# Substitutions in a minibinder against a Lacticaseibacillus PASTA domain-containing protein

Target sequence: MPLVPDLRARPLAEAQLQLKTLGLVGRPIKVTAAVRYANRQPQTVLSMTPPPGQQAKTAAVVKLFYLDAKTLAASQRQAEVLAKKPTATPAHPDLAQKLPAKRHRPQLSEPVKPRELFKS

Starting binder sequence: MEEEEYEEENEEIEQEFKDIEKLFFRYGGHNKKIRKLFKKLQYMLYAVLKNSGKPEAREKAEQEFDKLQNQLLENIEKEKELMEEQEQ

The target is a PASTA domain-containing protein from Lacticaseibacillus, possibly just one domain of it. The 88-residue binder meets it mainly through helices 1 and 3. At the center of the site, the target's T32 to R36 stretch offers backbone hydrogen-bonding groups and a positive charge. On one side lie the target's helical residues Q78, V81 and L82; on the other are its strand residues K63 and F65 and loop residue P51.

All structures and effects described here come from computation, not from experiment. Each variant is built on, and compared with, the baseline, meaning the best design up to that point.

## K18A/Q86E

The K18A/Q86E variant is predicted to diminish binding. Neither position, in binder helices 1 and 3, holds a steady target contact before or after. The binder shifts on the target and its net charge becomes more negative, but no direct contact explains the result.

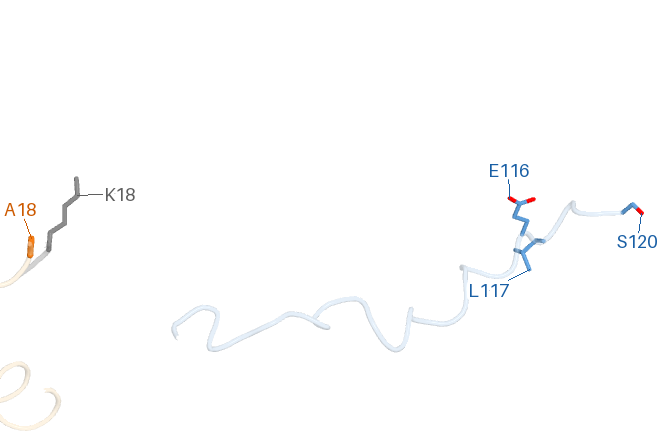
K18A is shown near target E116, L117 and S120, with the old side chain in gray, the new one in orange and target residues in blue. These views use one predicted model apiece and draw its polar contacts as dashes; the description keeps to bonds found in a majority of the models.

## D19F/E21N/H30I

Together, D19F/E21N/H30I are predicted to diminish binding greatly, and the model can no longer place the binder with confidence. In the baseline, binder D19 only grazes target L82, while E21 in helix 1 and H30 in a loop have no lasting target partner. So few contacts leave the cause unclear.

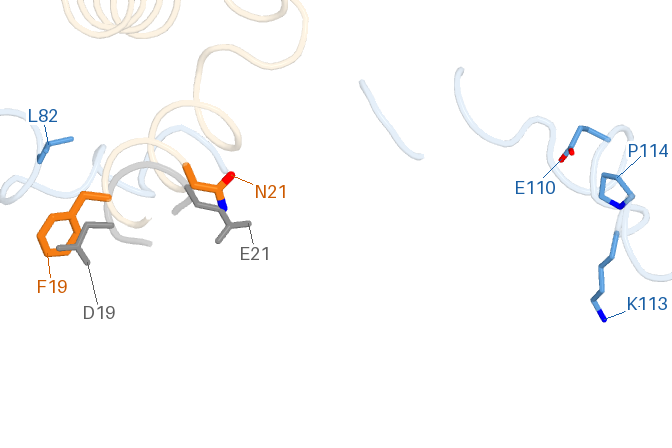
D19F and E21N are shown with target L82, E110, K113 and P114.

## K22L/P55E/E56I

With K22L/P55E/E56I, predicted binding falls sharply and no reliable complex emerges. Binder P55, in the loop before helix 3, originally rests on target P51; E56 brushes target T49, and K22 has no steady contact. Replacing a nonpolar ring with a charged side chain may suit this spot poorly, though three simultaneous substitutions cannot establish that.

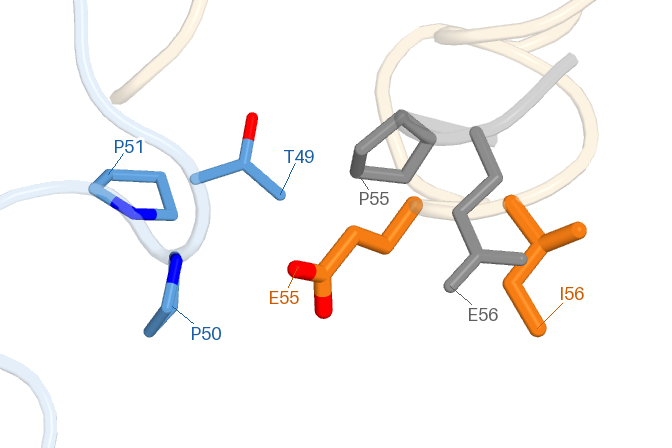
P55E and E56I appear beside target T49, P50 and P51.

## E9D/I13L/L73K

E9D/I13L/L73K is predicted to diminish binding severely, leaving the binder's position uncertain. In helix 1, binder E9 lightly touches target R8 and S47, and I13 lies against target R36. In helix 3, L73 packs against target Q78. The first two substitutions are conservative, so the charge replacing leucine is a plausible, unproven cause.

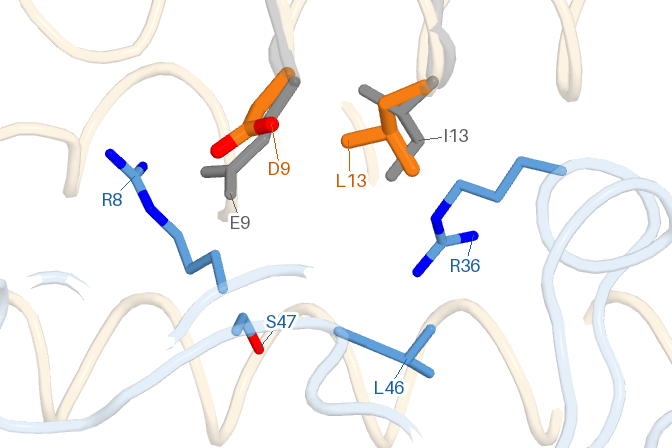
E9D and I13L are drawn with target R8, R36, L46 and S47.

## R26Q/E59L

For R26Q/E59L, the prediction is a large loss of binding, with no dependable placement. Binder R26 has no steady contact in the baseline, but E59 in helix 3 forms a salt bridge with target K63 and packs against F65. Leucine could still cover an aromatic ring but cannot pair with lysine, which may account for the loss.

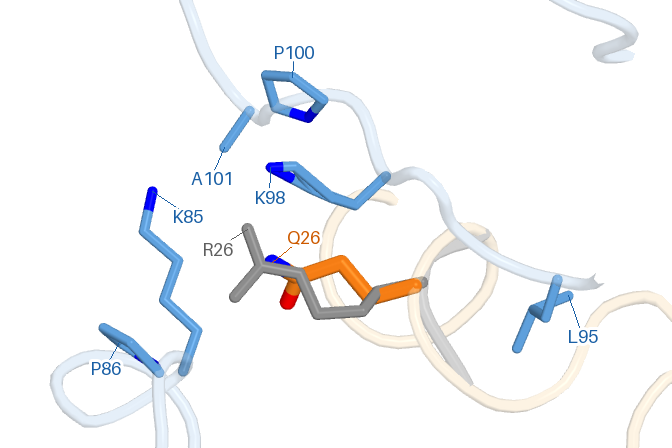
R26Q is shown with target residues including K85, P86 and L95.

## K18R/Q42Y

K18R/Q42Y is predicted to diminish binding. Position 18 remains out of steady contact, whereas Y42 in helix 2 reaches target F118, which the glutamine did not. The binder shifts, also setting its F38 against F118 and pairing its E62 with target R36.

Meanwhile, binder E16 loses its hydrogen bond to the target V35 backbone, and binder Q69 and E77 leave target A34 and V81. The new contacts apparently do not make up for those at the original site.

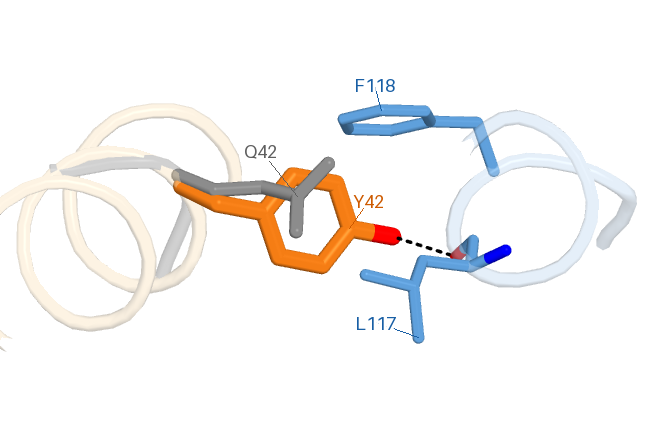
Q42Y is shown beside target L117 and F118.

## N70S/E77D

The N70S/E77D variant is predicted to boost binding greatly and becomes the baseline. Both substitutions shorten side chains in helix 3. Binder N70 hydrogen-bonds to target Q78 and the A33 backbone; serine keeps only the Q78 bond. D77 rests on target V81, as the glutamate did.

As the binder shifts, its L73 gains contact with V81 and its E12 with target R36, while its P55 leaves target P51. Shorter side chains may let the helix settle more favorably, although their separate contributions are unknown.

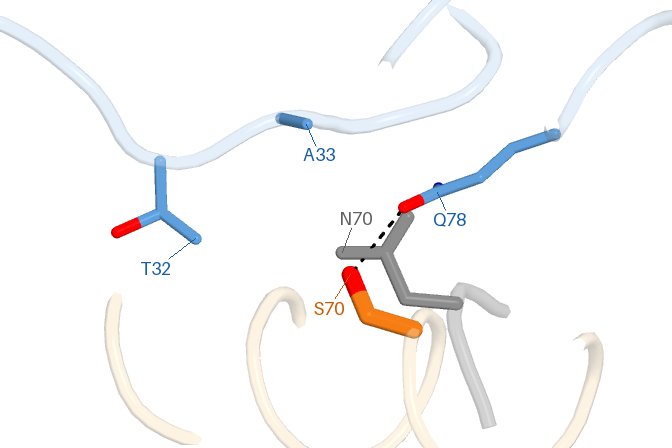
N70S is drawn with target T32, A33 and Q78.

## Q69I/L73K/E84D

Combining Q69I/L73K/E84D is predicted to diminish binding greatly, and the complex cannot be modelled confidently. Binder Q69 packs against target A34 and V35 and hydrogen-bonds to both the V35 backbone and Q78. An isoleucine side chain can make neither bond. L73K also puts a charge where leucine covers target Q78 and V81, while binder E84 merely skims target T87. Either of the first two substitutions could be responsible.

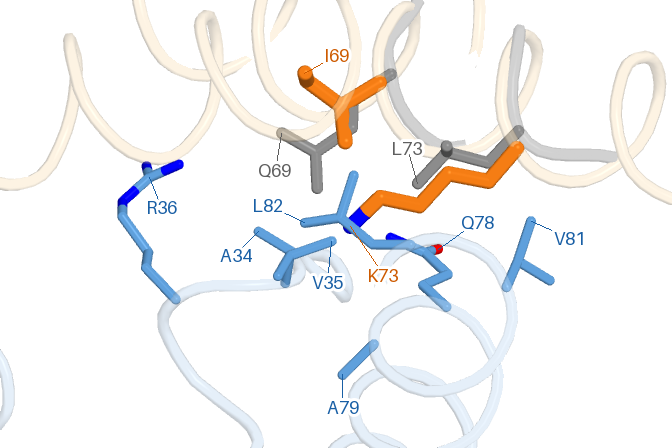
Q69I and L73K are shown with target residues including A34, V35, Q78 and V81.

## E9R/P55D

Predicted binding diminishes with E9R/P55D. In this baseline, binder E9 forms a salt bridge with target R8; arginine cannot keep that pairing and only grazes target R36 and S47. D55 makes fuller contact with target T49 than the proline did.

Along the shifted helix 1, E5 leaves target P51, E12 stops packing against R36, and E16 loses its bond to the V35 backbone. A positive charge near two target arginines may be what unsettles this helix.

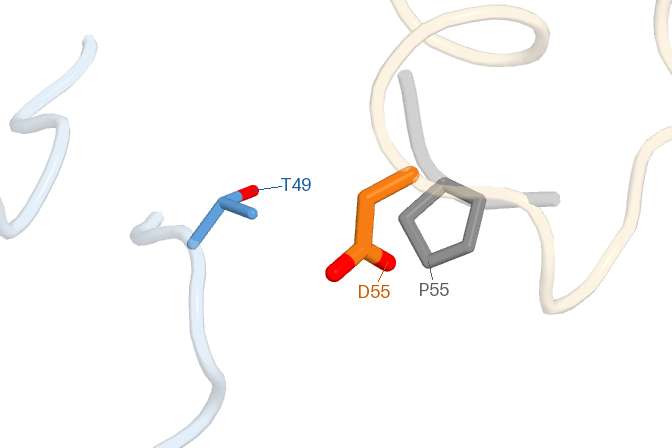
P55D is shown next to target T49.

## Y6F/E59R

Y6F/E59R is predicted to diminish binding. Binder Y6 rests on target P51, but phenylalanine holds no steady contact. R59 keeps the packing against target F65 and hydrogen-bonds to T49, yet forfeits the K63 salt bridge. The binder moves, drawing its I13 off target R36 and its Q69 off A34 and V35. Together with the E59L variant, this suggests that position 59 needs an acid, though neither substitution is tested alone.

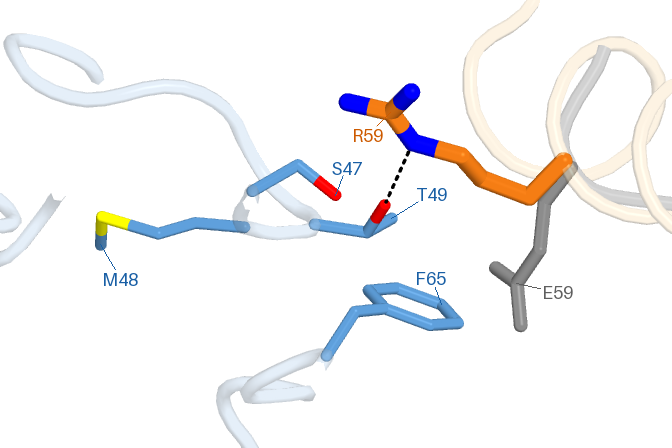
E59R appears with target S47, M48, T49 and F65.

## I20Y/E84A

A large drop in binding is predicted for I20Y/E84A. Binder I20 in helix 1 packs against target L82, and the larger tyrosine reaches V35 as well. Alanine at position 84 gives up only a faint contact with target T87.

The shifted binder gains a salt bridge from E12 to target R40 and a hydrogen bond from Q69 to the target A33 backbone. However, it loses the packing of I13 on R36 and L23 on V81, plus the bond from E16 to V35. The ring may be too bulky to let its neighbors stay seated.

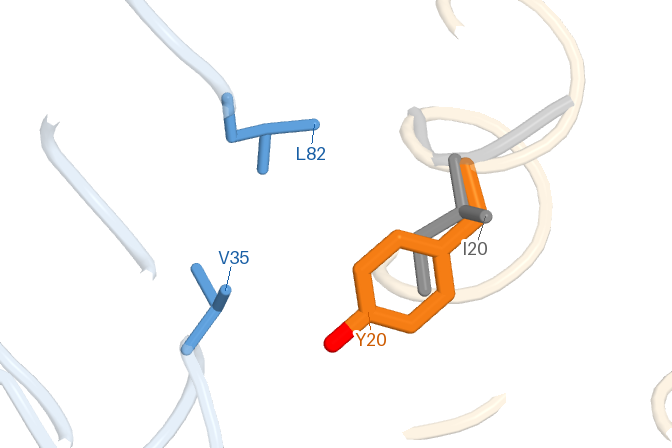
I20Y is drawn with target V35 and L82.

## I13W/D77V

The substitutions I13W/D77V are predicted to diminish binding. Each keeps its target partner, R36 for position 13 and V81 for position 77. The binder nevertheless shifts, restoring contact between its P55 and target P51 and adding a bond from its S70 to the target A33 backbone.

Helix 1 loses the contacts of E5 with P51, E12 with R36 and E16 with the V35 backbone. Tryptophan's bulk may displace this helix, but the valine could also contribute.

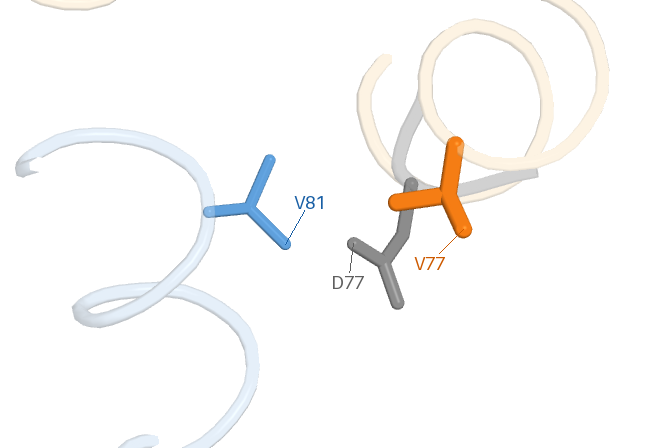
D77V is shown beside target V81.

## I13M/I20V

I13M/I20V, too, is predicted to diminish binding. Methionine still lies against target R36 and valine against target L82. As the binder moves, its P55 regains target P51, but its Q69 loses packing with A34 and V35 and the V35 backbone bond. Even modest shape changes in helix 1 appear able to disturb contacts made by helix 3.

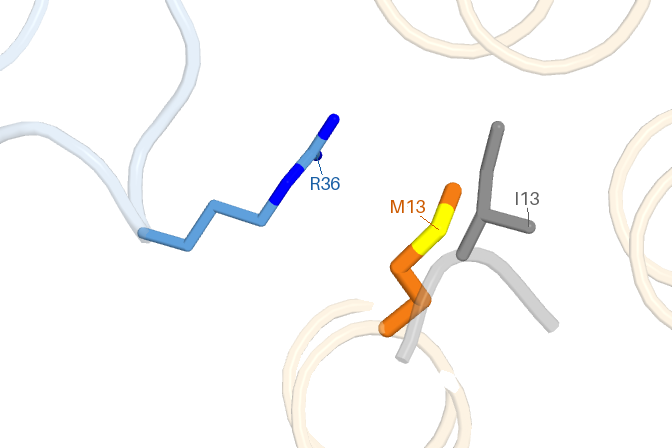
I13M is shown next to target R36.

## Q69I/S70I

With Q69I/S70I, predicted binding is greatly diminished, and no convincing arrangement is found. Both original binder residues hydrogen-bond to target Q78, and Q69 also bonds to the V35 backbone. Two isoleucines remove all this side-chain hydrogen bonding, suggesting that nonpolar bulk is a poor substitute here.

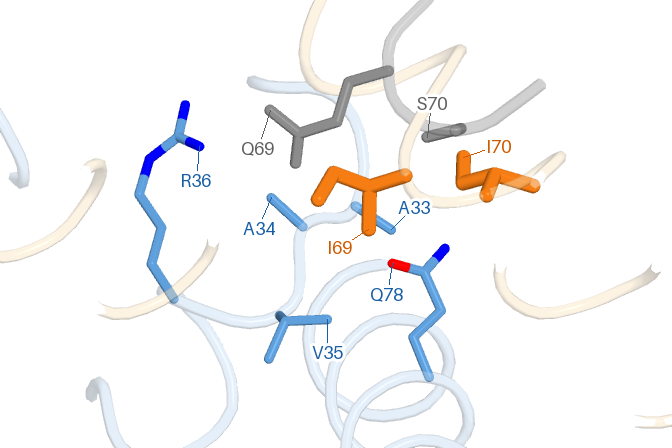
Q69I and S70I are drawn with target A33, A34, V35, R36 and Q78.

## E5F/D66N

E5F/D66N is predicted to boost binding and becomes the baseline. Binder E5 packs only against target P51, whereas phenylalanine spreads across R8, P51 and P52. Aromatic rings generally pack well against proline and arginine.

In helix 3, N66 retains the aspartate's packing against target T32 and A34. It trades the R36 salt bridge for a hydrogen bond and adds another to the T32 backbone, plausibly because an amide can donate as well as accept. Binder E2, E9 and E62 also gain hydrogen bonds to target Q54, S47 and Y37, respectively. Either substitution, or both, may supply the benefit.

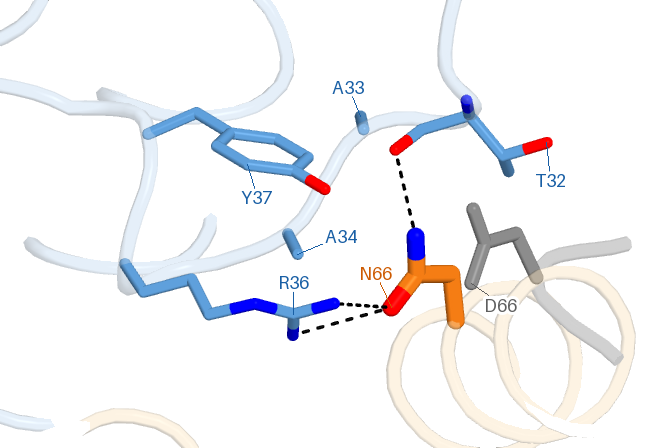
D66N appears with target T32, A33, A34, R36 and Y37.

## E9Y/Y43F/P55G

The E9Y/Y43F/P55G variant is predicted to boost binding and is carried forward. Binder E9 hydrogen-bonds to target S47; tyrosine instead packs against S47 and bonds to the L46 backbone. Position 43 in helix 2 has no steady contact either way, and G55 scarcely touches target T49, where proline packed. The binder shifts and loses the bond from its E62 to target Y37. Tyrosine's combination of ring and hydroxyl is the likeliest explanation, though it is not isolated.

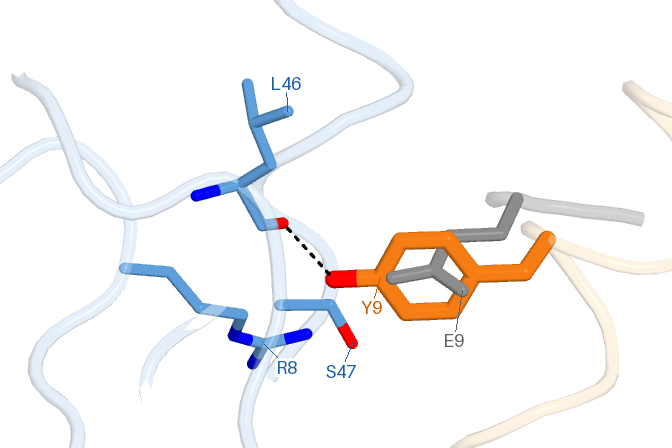
E9Y is shown with target R8, L46 and S47.

## What the target wants from a binder

The best design carries E5F/E9Y/Y43F/P55G/D66N/N70S/E77D. It has a confidently modelled interface and is predicted to bind far better than the starting binder.

Final binder sequence: MEEEFYEEYNEEIEQEFKDIEKLFFRYGGHNKKIRKLFKKLQFMLYAVLKNSGKGEAREKAEQEFNKLQSQLLENIDKEKELMEEQEQ

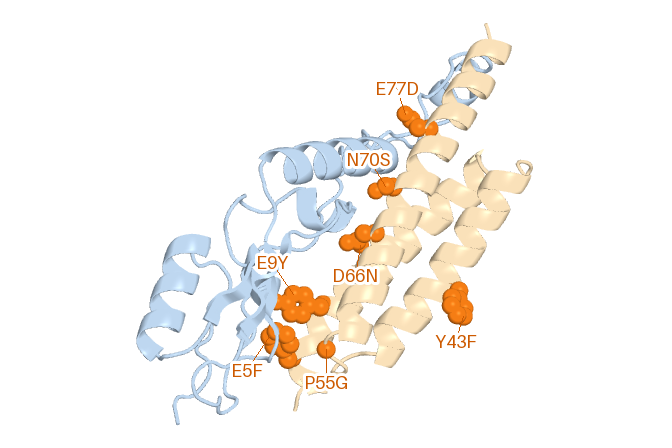
The whole final complex has the target in pale blue, the binder in pale orange and side chains that differ from the start as orange spheres.

In binder helix 1, the predictions favor aromatic residues at positions 5 and 9, facing the target's P51/P52 loop and L46/S47 strand. Acidic E12 and E16 pair with target R40 and R36, and medium-sized aliphatic I13, I20 and L23 cover R36, L82 and V81. Every variant that loses the bond between E16 and the V35 backbone has diminished predicted binding.

In helix 3, they favor an acid at 59 for target K63, amides at 66 and 69 for the T32 to V35 backbone, and a small polar residue at 70 for Q78. Leucine at 73 and a short aspartate at 77 complete the surface against Q78 and V81.

Because the substitutions come in groups, these preferences remain inferences. The predictions argue against positive charges at binder positions 9, 59 and 73, isoleucine at 69 and 70, and large rings at 13 and 20. They favor added contacts that leave the binder's hold on target A34, V35 and R36 intact.